# Side-chain changes in a nanobody against a bacterial ferritin

A tyrosine on a helical face of the protein, with histidines and aliphatic side chains nearby, marked the site studied here. The target was a ferritin from Verrucomicrobiota, and the binder was a 115-residue nanobody. All structures and binding effects were predicted from modelled interfaces, and none was measured.

Target sequence: MSVPHPEVVSLLEKQLTHEFHAAQAYTALGYWCDVQHWSGYSQFFHKQAAEERTHAARILQHLADRDVVPQIGALAAPKKDYEDLEQCAQAAYDLERNNTRGIHEAYAVALKHGDFPAQVLLHWFISEQVEEEAWSDKLVAKTKRAACAGALLYLDRHLEKELSGTGGGGE

Starting nanobody: QVQLQESGGGLVQAGGSLRLSCAASGSPVRLYIITWYRQAPGKQREWVATMFYDGSIAYASSVEGRFTLSRDNAKNTVYLQMNSLKPEDTAVYYCNLLNKKGQYWGQGTQVTVSS

The predicted pose of the binder on its target:
């Protein structure tokens, strides 16, 4: 397997850092929700944290398969304190939008250098982000629509049921 | 079956403008990553610009600020507005649509920029 151009490596490593950051941020969201007794939101964000680690693993293995030892970047501490679930949902959406921007940047660099293997990897990520933005946008909208504590409890239970129905194993 | 037809190429003097069109049939253009490529004689195909699903656009550095990629969903057509053209922009320009299922190419349209 040919070694990628240094600029492609640099952008893949930048995106790797974004994926690890997302995993940490979703972990923080999950525990804030747990302490606040929002079991459905908590389980949902912990599942998203695990999924982001699998995204990081895809980039790590791609680089390793192409004879590059990946640079593991430093991570800033994620936000710890939230005002409410709407702020949590908005944070998730903002994380996904930021990931999409990074993925598009990396894809453009792969195009610039004619790096077909990196393009195949990043096509998978582009498709994944369509789904990630869709659910996070819906979560924001539904959380805003829940005008009272009872509506939030219903939405929280609904999230918990969806995870039980879809997901002993992950996504 | 998805089919693409490019048009709008031609001969233009340096500093001039052209607008390329890529008309699609068989599927809506909004469902694809949209890319323009170009190929000059004896050279490798070169990436020009890409529009992603969310409408965000990336340009090759050689065309940034001069070319504008756009999409008209109602006409199911993609456009490449090319301003401040240079002789180096001379090439056959190809439209490409890509999704999870595959990719589709047009036949290309010739752009010739005279000095």
């Amino acid at each position: 397997m040919s070694v990628p151009h240094p600029e492609v490596v640099s952008l893949l490593e930048k995106q790797l850092t974004h994926e690890f950051h997302a995993a940490q941020a979703y972990t923080a969201l999950g525990y804030w929700c747990d302490v606040q007794h929002w079991s459905g939101y908590s389980q949902f964000f912990h599942k998203q944290a695990a999924e982001e680690r699998t995204h990081a693993a895809r980039i790590l293995q791609h680089l390793a398969d192409r004879d590059v030892v990946p640079q593991i970047g430093a991570l800033a501490a994620p936000k710890k304190d939230y005002e409410d679930l709407e702020q949590c949902a908005q944070a998730a959406y903002d994380l996904e939008r930021n990931n999409t921007r990074g993925i598009h940047e990396a894809y453009a660099v792969a195009l610039k250098h004619g790096d077909f293997p990196a393009q195949v990897l990043l096509h998978w990520f582009i498709s994944e982000q369509v789904e990630e933005e869709a659910w996070s946008d819906k979560l924001v909208a539904k959380t805003k629509r829940a005008a009272c504590a009872g509506a939030l409890l219903y939405l929280d239970r609904h999230l918990e049921k969806e995870l039980s129905g879809t997901g002993g194993g992950g996504e | 079956q998805v089919q693409l037809q490019e048009s709008g190429g031609g001969l233009v003097q340096a500093g001039g403008s052209l607008r390329l069109s890529c008309a699609a049939s068989g599927s809506p253009v909004r469902l694809y990553i949209i890319t323009w490529y170009r190929q000059a004689p004896g050279k490798q195909r070169e990436w020009v610009a890409t529009m992603f699903y969310d409408g965000s656009i990336a340009y090759a550095s050689s065309v940034e600020g001069r070319f504008t990629l756009s999409r008209d969903n109602a006409k199911n057509t993609v456009y490449l507005q090319m301003n401040s053209l240079k002789p180096e922009d001379t090439a056959v320009y190809y439209c490409n649509l890509l999704n999870k299922k595959g990719q589709y190419w047009g036949q290309g349209t010739q752009v010739t920029v005279s000095s």

Residues were numbered sequentially along each chain, without an antibody numbering scheme. Every change was made in the nanobody, and each design was built on and compared with the incumbent, the best design up to that point.

## 1. Tyr53Thr

Once Tyr53Thr was introduced, the predicted interaction with ferritin weakened sharply. In the starting design, Tyr53 of CDR2 had lain against the target's Ile126 and Val130, whereas the variant could not be placed reliably. Threonine is short and branches close to the backbone, so it probably could not cover those nonpolar side chains as the ring had. The starting design remained the incumbent.

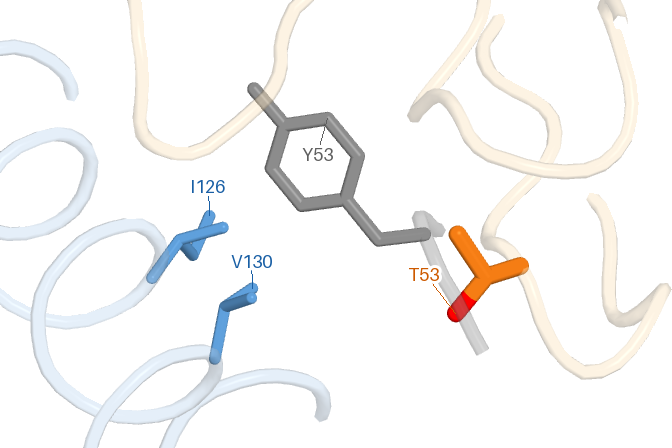
Tyr53Thr beside target Ile126 and Val130, with the old side chain in gray, the new one in orange and target residues in blue. Each close-up shows one of several predicted models, with close polar atoms joined by dashes; only those that persist from model to model count as bonds in the text.

## 2. Asp54His

Following Asp54His, the complex was predicted to be much less stable. Asp54 in CDR2 had formed a salt bridge with the target's Arg97, and with histidine no dependable binding arrangement emerged. A bulkier, mostly neutral ring cannot offer arginine a negative charge, which may explain the loss. Aspartate was retained.

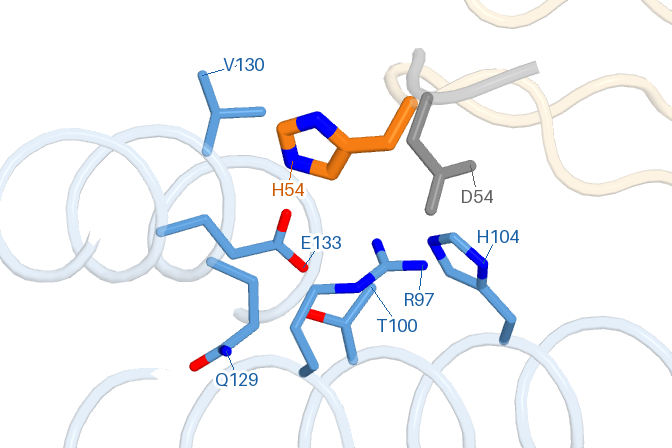
Asp54His laid onto the earlier design's pose, near target Arg97, Thr100, His104 and Glu133.

## 3. Thr50Met/Lys100Asn

In terms of predicted binding, Thr50Met/Lys100Asn made the nanobody far inferior to the incumbent. Thr50 in CDR2 had grazed the target's Tyr107 and Leu111, while Lys100 in CDR3 had rested on Ser127 and paired with Glu131. The variant's placement was uncertain. Asparagine gave up lysine's reach and charge, and methionine may have been too long for its space, but the two effects could not be separated. Neither change was kept.

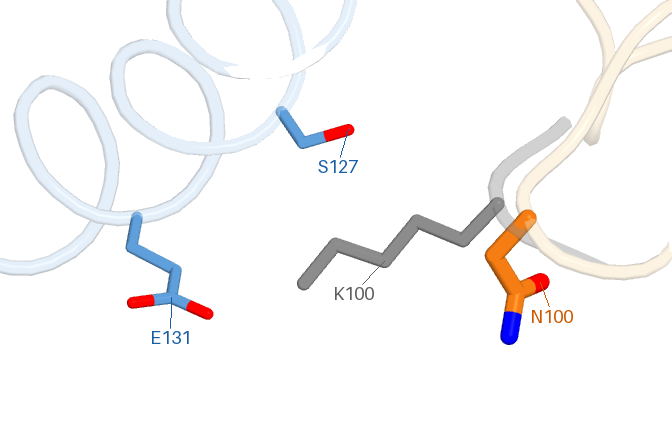
Lys100Asn laid onto the earlier design's pose, beside target Ser127 and Glu131.

## 4. Phe52Tyr/Asp54Glu

With Phe52Tyr/Asp54Glu, predicted binding went down steeply. Phe52 of CDR2 had nestled among the target's His104, Tyr107 and Ile126, with Asp54 bridging to Arg97, and the variant found no convincing fit. Both changes preserved the general chemistry while lengthening the side chain. An added hydroxyl may have crowded the ring's surroundings, or the extra methylene may have misplaced the acid. The pair was discarded.

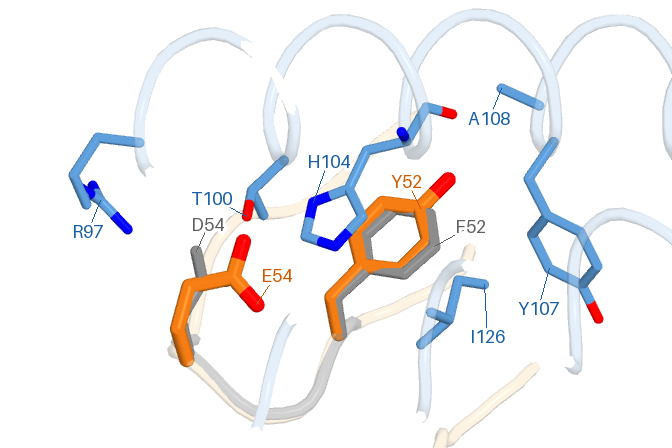
Phe52Tyr/Asp54Glu laid onto the earlier design's pose, with target Arg97, His104, Tyr107 and Ile126.

## 5. Ile33Met/Asn99Ser

Predicted binding, given Ile33Met/Asn99Ser, rose. Ile33 in CDR1 had contacted the target's Ile126, and methionine kept that contact while extending to Tyr107 and His123. In CDR3, Asn99 had made no consistent contact, whereas serine just brushed His123. The unchanged Tyr53 also gained a hydrogen bond to His123.

A flexible, unbranched side chain plausibly suited the space between the target's rings, although the benefit could not be assigned to either change alone. This design became the incumbent, with both changes carried forward.

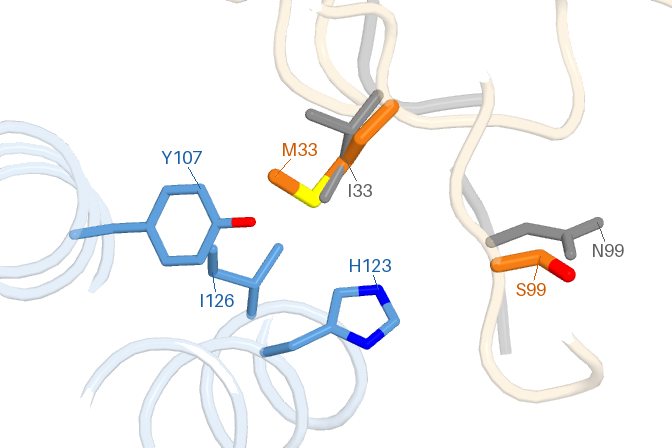
Ile33Met/Asn99Ser beside target Tyr107, His123 and Ile126.

## 6. Ser56Tyr/Lys100Arg

Once Ser56Tyr/Lys100Arg was introduced, the modelled interaction weakened greatly. In the incumbent, Ser56 of CDR2 had hydrogen-bonded to the target's His104, and Lys100 had leaned on Ser127. No trustworthy complex was obtained for the variant. Tyrosine would carry its hydroxyl far beyond serine's, and arginine would keep the charge but broaden the tip. Either could have disturbed the fit, and both were dropped.

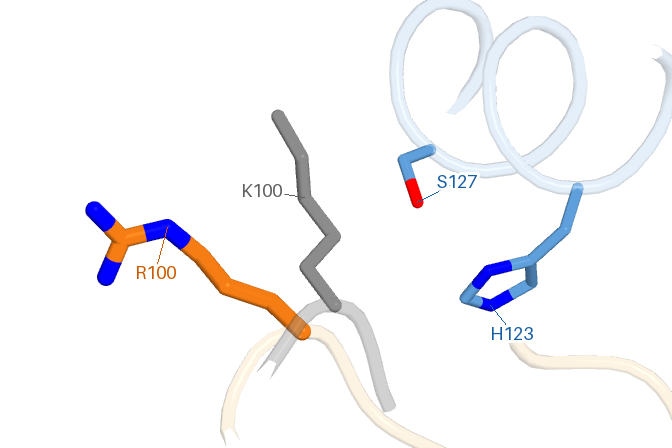
Lys100Arg laid onto the earlier design's pose, near target His123 and Ser127.

## 7. Asp54Tyr

Following Asp54Tyr, the computed complex was far less stable, and the nanobody's position on the target became unclear. Asp54 had paired with the target's Arg97 while also sitting close to the like-charged Glu133. Any relief from removing that repulsion was apparently outweighed by the lost salt bridge or the added bulk. Together with the histidine and glutamate designs, this suggested a preference for a short acid, so aspartate stayed.

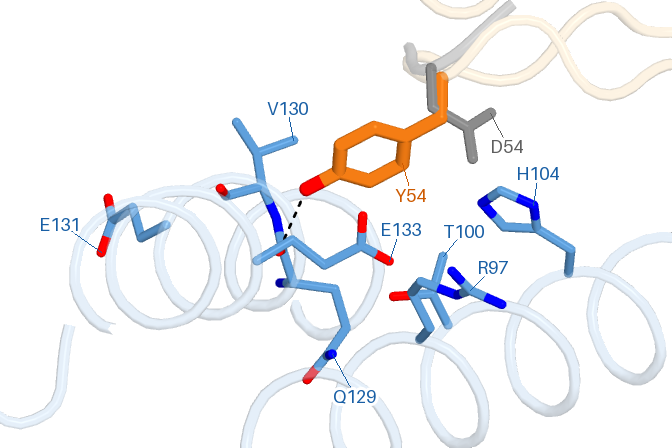
Asp54Tyr among target residues including Arg97, His104, Val130 and Glu133.

## 8. Tyr53Leu

As a binder of ferritin, the Tyr53Leu design was predicted to fall far below the incumbent. Tyr53 had both covered the target's Ile126 and Val130 and hydrogen-bonded to His123, while the leucine variant lacked a well-defined placement. Leucine is nonpolar but has neither a flat ring nor a hydroxyl. Read alongside Tyr53Thr, the result implied that the shape and reach of tyrosine mattered, and it was kept.

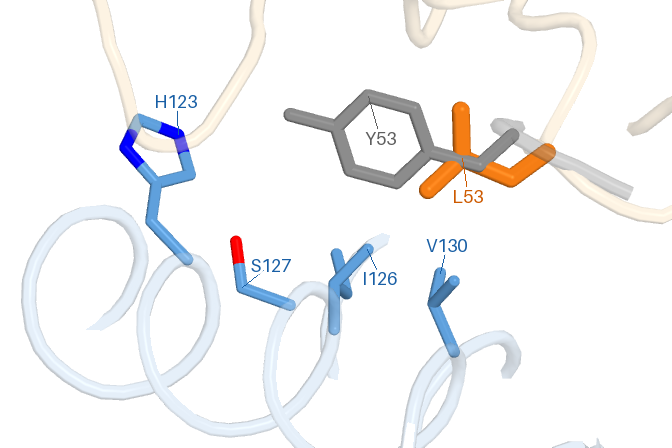
Tyr53Leu with target His123, Ile126, Ser127 and Val130.

## 9. Ala58Met

With Ala58Met, binding was predicted to go up. Ala58 in CDR2 had only skimmed the target's Ala108, but methionine settled against it and reached His104 and Glu105 as well. The longer chain probably filled space along the helix that a methyl group had left empty. Even polar residues offer ring faces and methylene groups for such packing. The gain belonged to this single change, and the design became the incumbent.

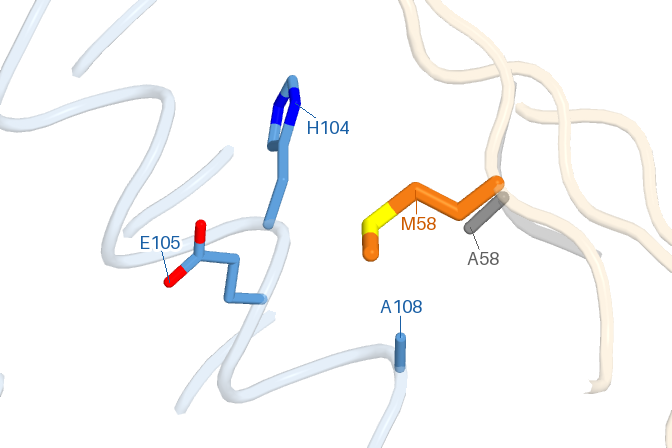
Ala58Met beside target His104, Glu105 and Ala108.

## 10. Met33Val/Leu98Gln

Given Met33Val/Leu98Gln, predicted binding dropped heavily. Met33 had spanned the target's Tyr107, His123 and Ile126, and Leu98 in CDR3 had pressed against His123. The variant could not be positioned with any certainty. Valine shortened one side chain and glutamine made the other polar, so the two together may have stripped nonpolar cover from His123. The incumbent stood.

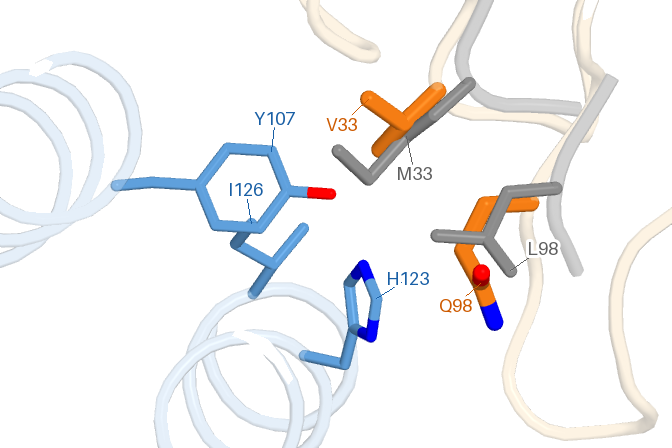
Met33Val/Leu98Gln near target Tyr107, His123 and Ile126.

## 11. Met33Leu/Met58Val

Once Met33Leu/Met58Val was introduced, the predicted interaction weakened by a wide margin. Leu33 still met the target's Tyr107 and Ile126 but no longer reached His123, and the hydrogen bond from the nanobody's Tyr53 to His123 disappeared. Val58 held on to Ala108 but lost His104 and Glu105.

Both replacements were hydrophobic, which pointed to methionine's length and flexibility as the missing qualities, though each change's share was unknown. Both methionines were retained.

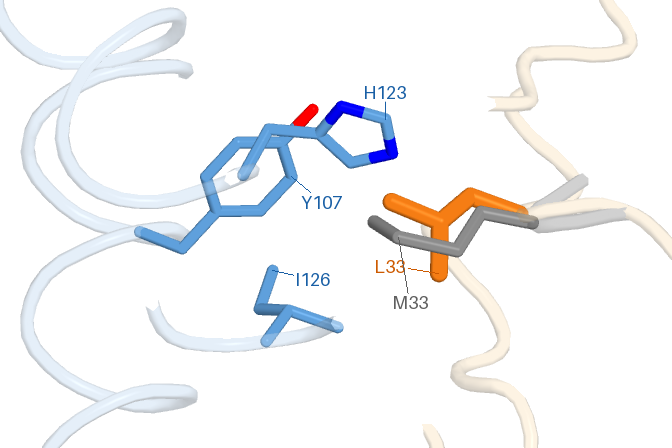
Met33Leu beside target Tyr107, His123 and Ile126.

## 12. Met58Val/Ser99Thr

Following Met58Val/Ser99Thr, the complex was expected to be much less stable. Met58 had stretched across the target's His104, Glu105 and Ala108, while Ser99 had made only glancing contact with His123. No reliable arrangement was found for the variant. Valine's short reach was again a plausible cause, but threonine's added methyl group could also have contributed. Neither change was adopted.

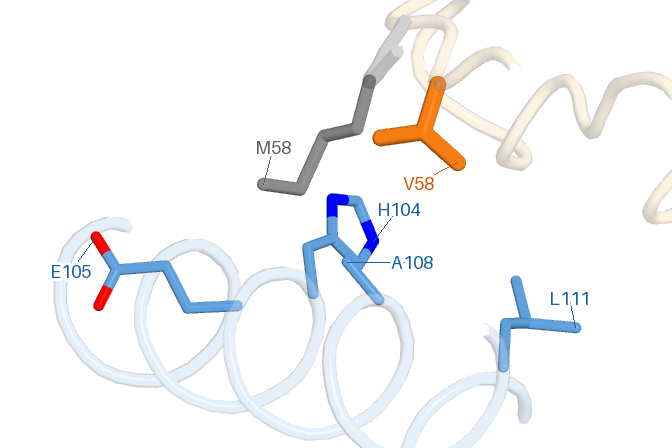
Met58Val near target His104, Glu105, Ala108 and Leu111.

## 13. Thr50Val/Lys101Glu

In terms of predicted binding, Thr50Val/Lys101Glu made the nanobody superior to the incumbent. Thr50 had scarcely met the target's Leu111, whereas valine packed against it. Valine has nearly threonine's shape with a methyl in place of the hydroxyl, so it probably suited the leucine without needing the room that methionine would have.

Position 101 in CDR3 made no lasting target contact as either lysine or glutamate, so the contacts did not reveal what the charge reversal contributed. Both changes passed into the new incumbent.

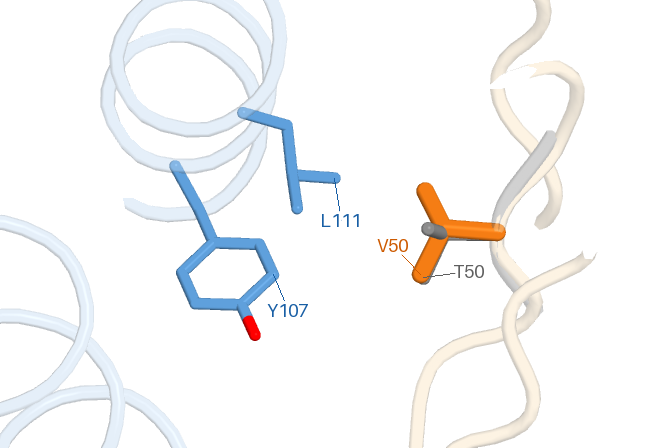
Thr50Val beside target Tyr107 and Leu111.

## 14. Phe52Ala/Tyr53Arg

With Phe52Ala/Tyr53Arg, computed binding went down drastically, and the variant had no credible placement. The neighbouring CDR2 rings had together covered the target's His104, Tyr107, Ile126 and Val130, with Tyr53 also bonding to His123. Alanine likely left a gap, while arginine brought a charge to a largely nonpolar patch. Both aromatic residues were kept.

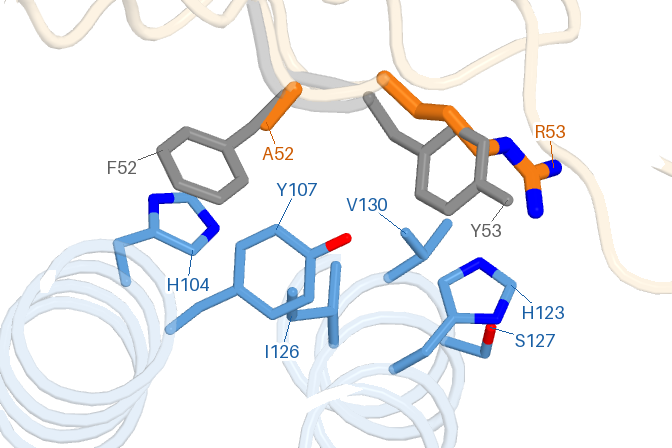
Phe52Ala/Tyr53Arg laid onto the earlier design's pose, with target His104, Tyr107, His123, Ile126 and Val130.

## 15. Met33Gln/Leu98Asn

Predicted binding, given Met33Gln/Leu98Asn, dropped a long way. Gln33 stayed against the target's Tyr107 and formed a hydrogen bond to it, but lost methionine's contacts with His123 and Ile126. Asn98 still lay on His123, as leucine had. Amides are costly to pull out of water, and the new bond apparently did not offset that cost and the lost packing. The pair was set aside.

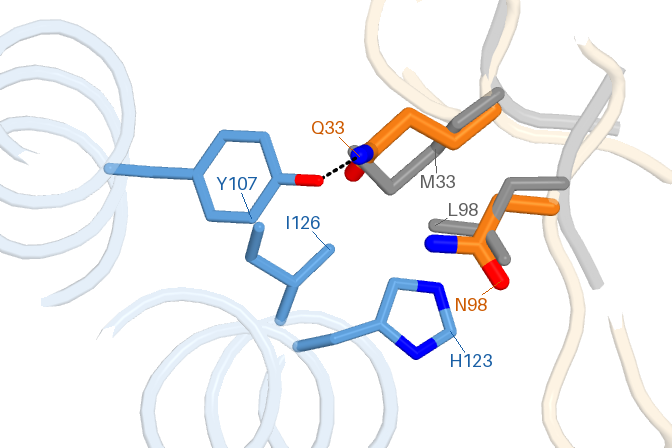
Met33Gln/Leu98Asn beside target Tyr107, His123 and Ile126.

## 16. Ser56Leu

Once Ser56Leu was introduced, the predicted interaction weakened. Leucine packed against the target's His104 but could not make serine's hydrogen bond to it. The position seemed to prefer a small polar group over extra bulk, a reading that also fitted the earlier design containing Ser56Tyr. Serine was retained.

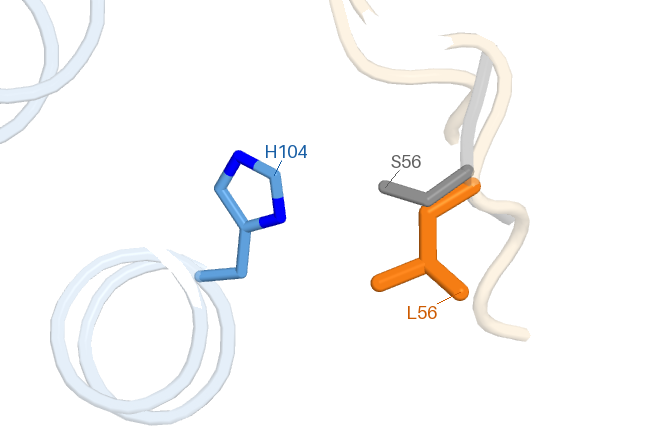
Ser56Leu beside target His104.

## The best design and what the target wanted

The best design was the thirteenth, which carried Ile33Met, Thr50Val, Ala58Met, Asn99Ser and Lys101Glu. It was predicted to bind far better than the starting nanobody, and its interface was modelled with confidence.

Final nanobody: QVQLQESGGGLVQAGGSLRLSCAASGSPVRLYMITWYRQAPGKQREWVAVMFYDGSIMYASSVEGRFTLSRDNAKNTVYLQMNSLKPEDTAVYYCNLLSKEGQYWGQGTQVTVSS

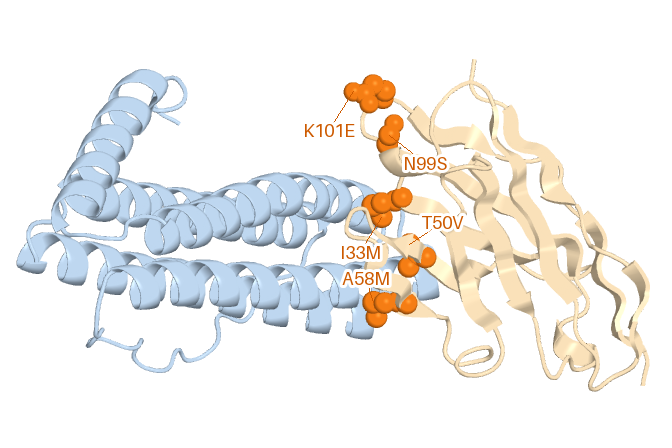
The whole final complex, with ferritin in pale blue, the nanobody in pale orange and the side chains that differ from the start as orange spheres.

The predictions favored an aromatic core in CDR2, with Phe52 against the target's His104, Tyr107 and Ile126, and Tyr53 covering Ile126 and Val130 while bonding to His123. Around it they favored long, flexible, nonpolar side chains: Met33 across Tyr107, His123 and Ile126, and Met58 along His104, Glu105 and Ala108. Compact Val50 met the target's Leu111, and Leu98 met His123. The nanobody's polar contacts were best left short, with Asp54 paired to Arg97 and Ser56 bonded to His104.

The nanobody's Lys100 remained against the target's Ser127. Framework residues Tyr37 and Trp47, which were never varied, lay on Leu111, and Trp47 also reached Ala108 and Lys112.

The predictions argued against losing the ring at nanobody position 53, replacing the aspartate at 54 or adding bulk at 56. With less certainty, because those changes came in pairs, they also disfavored altering Phe52 or Lys100, shortening either methionine, or placing amides at 33 and 98.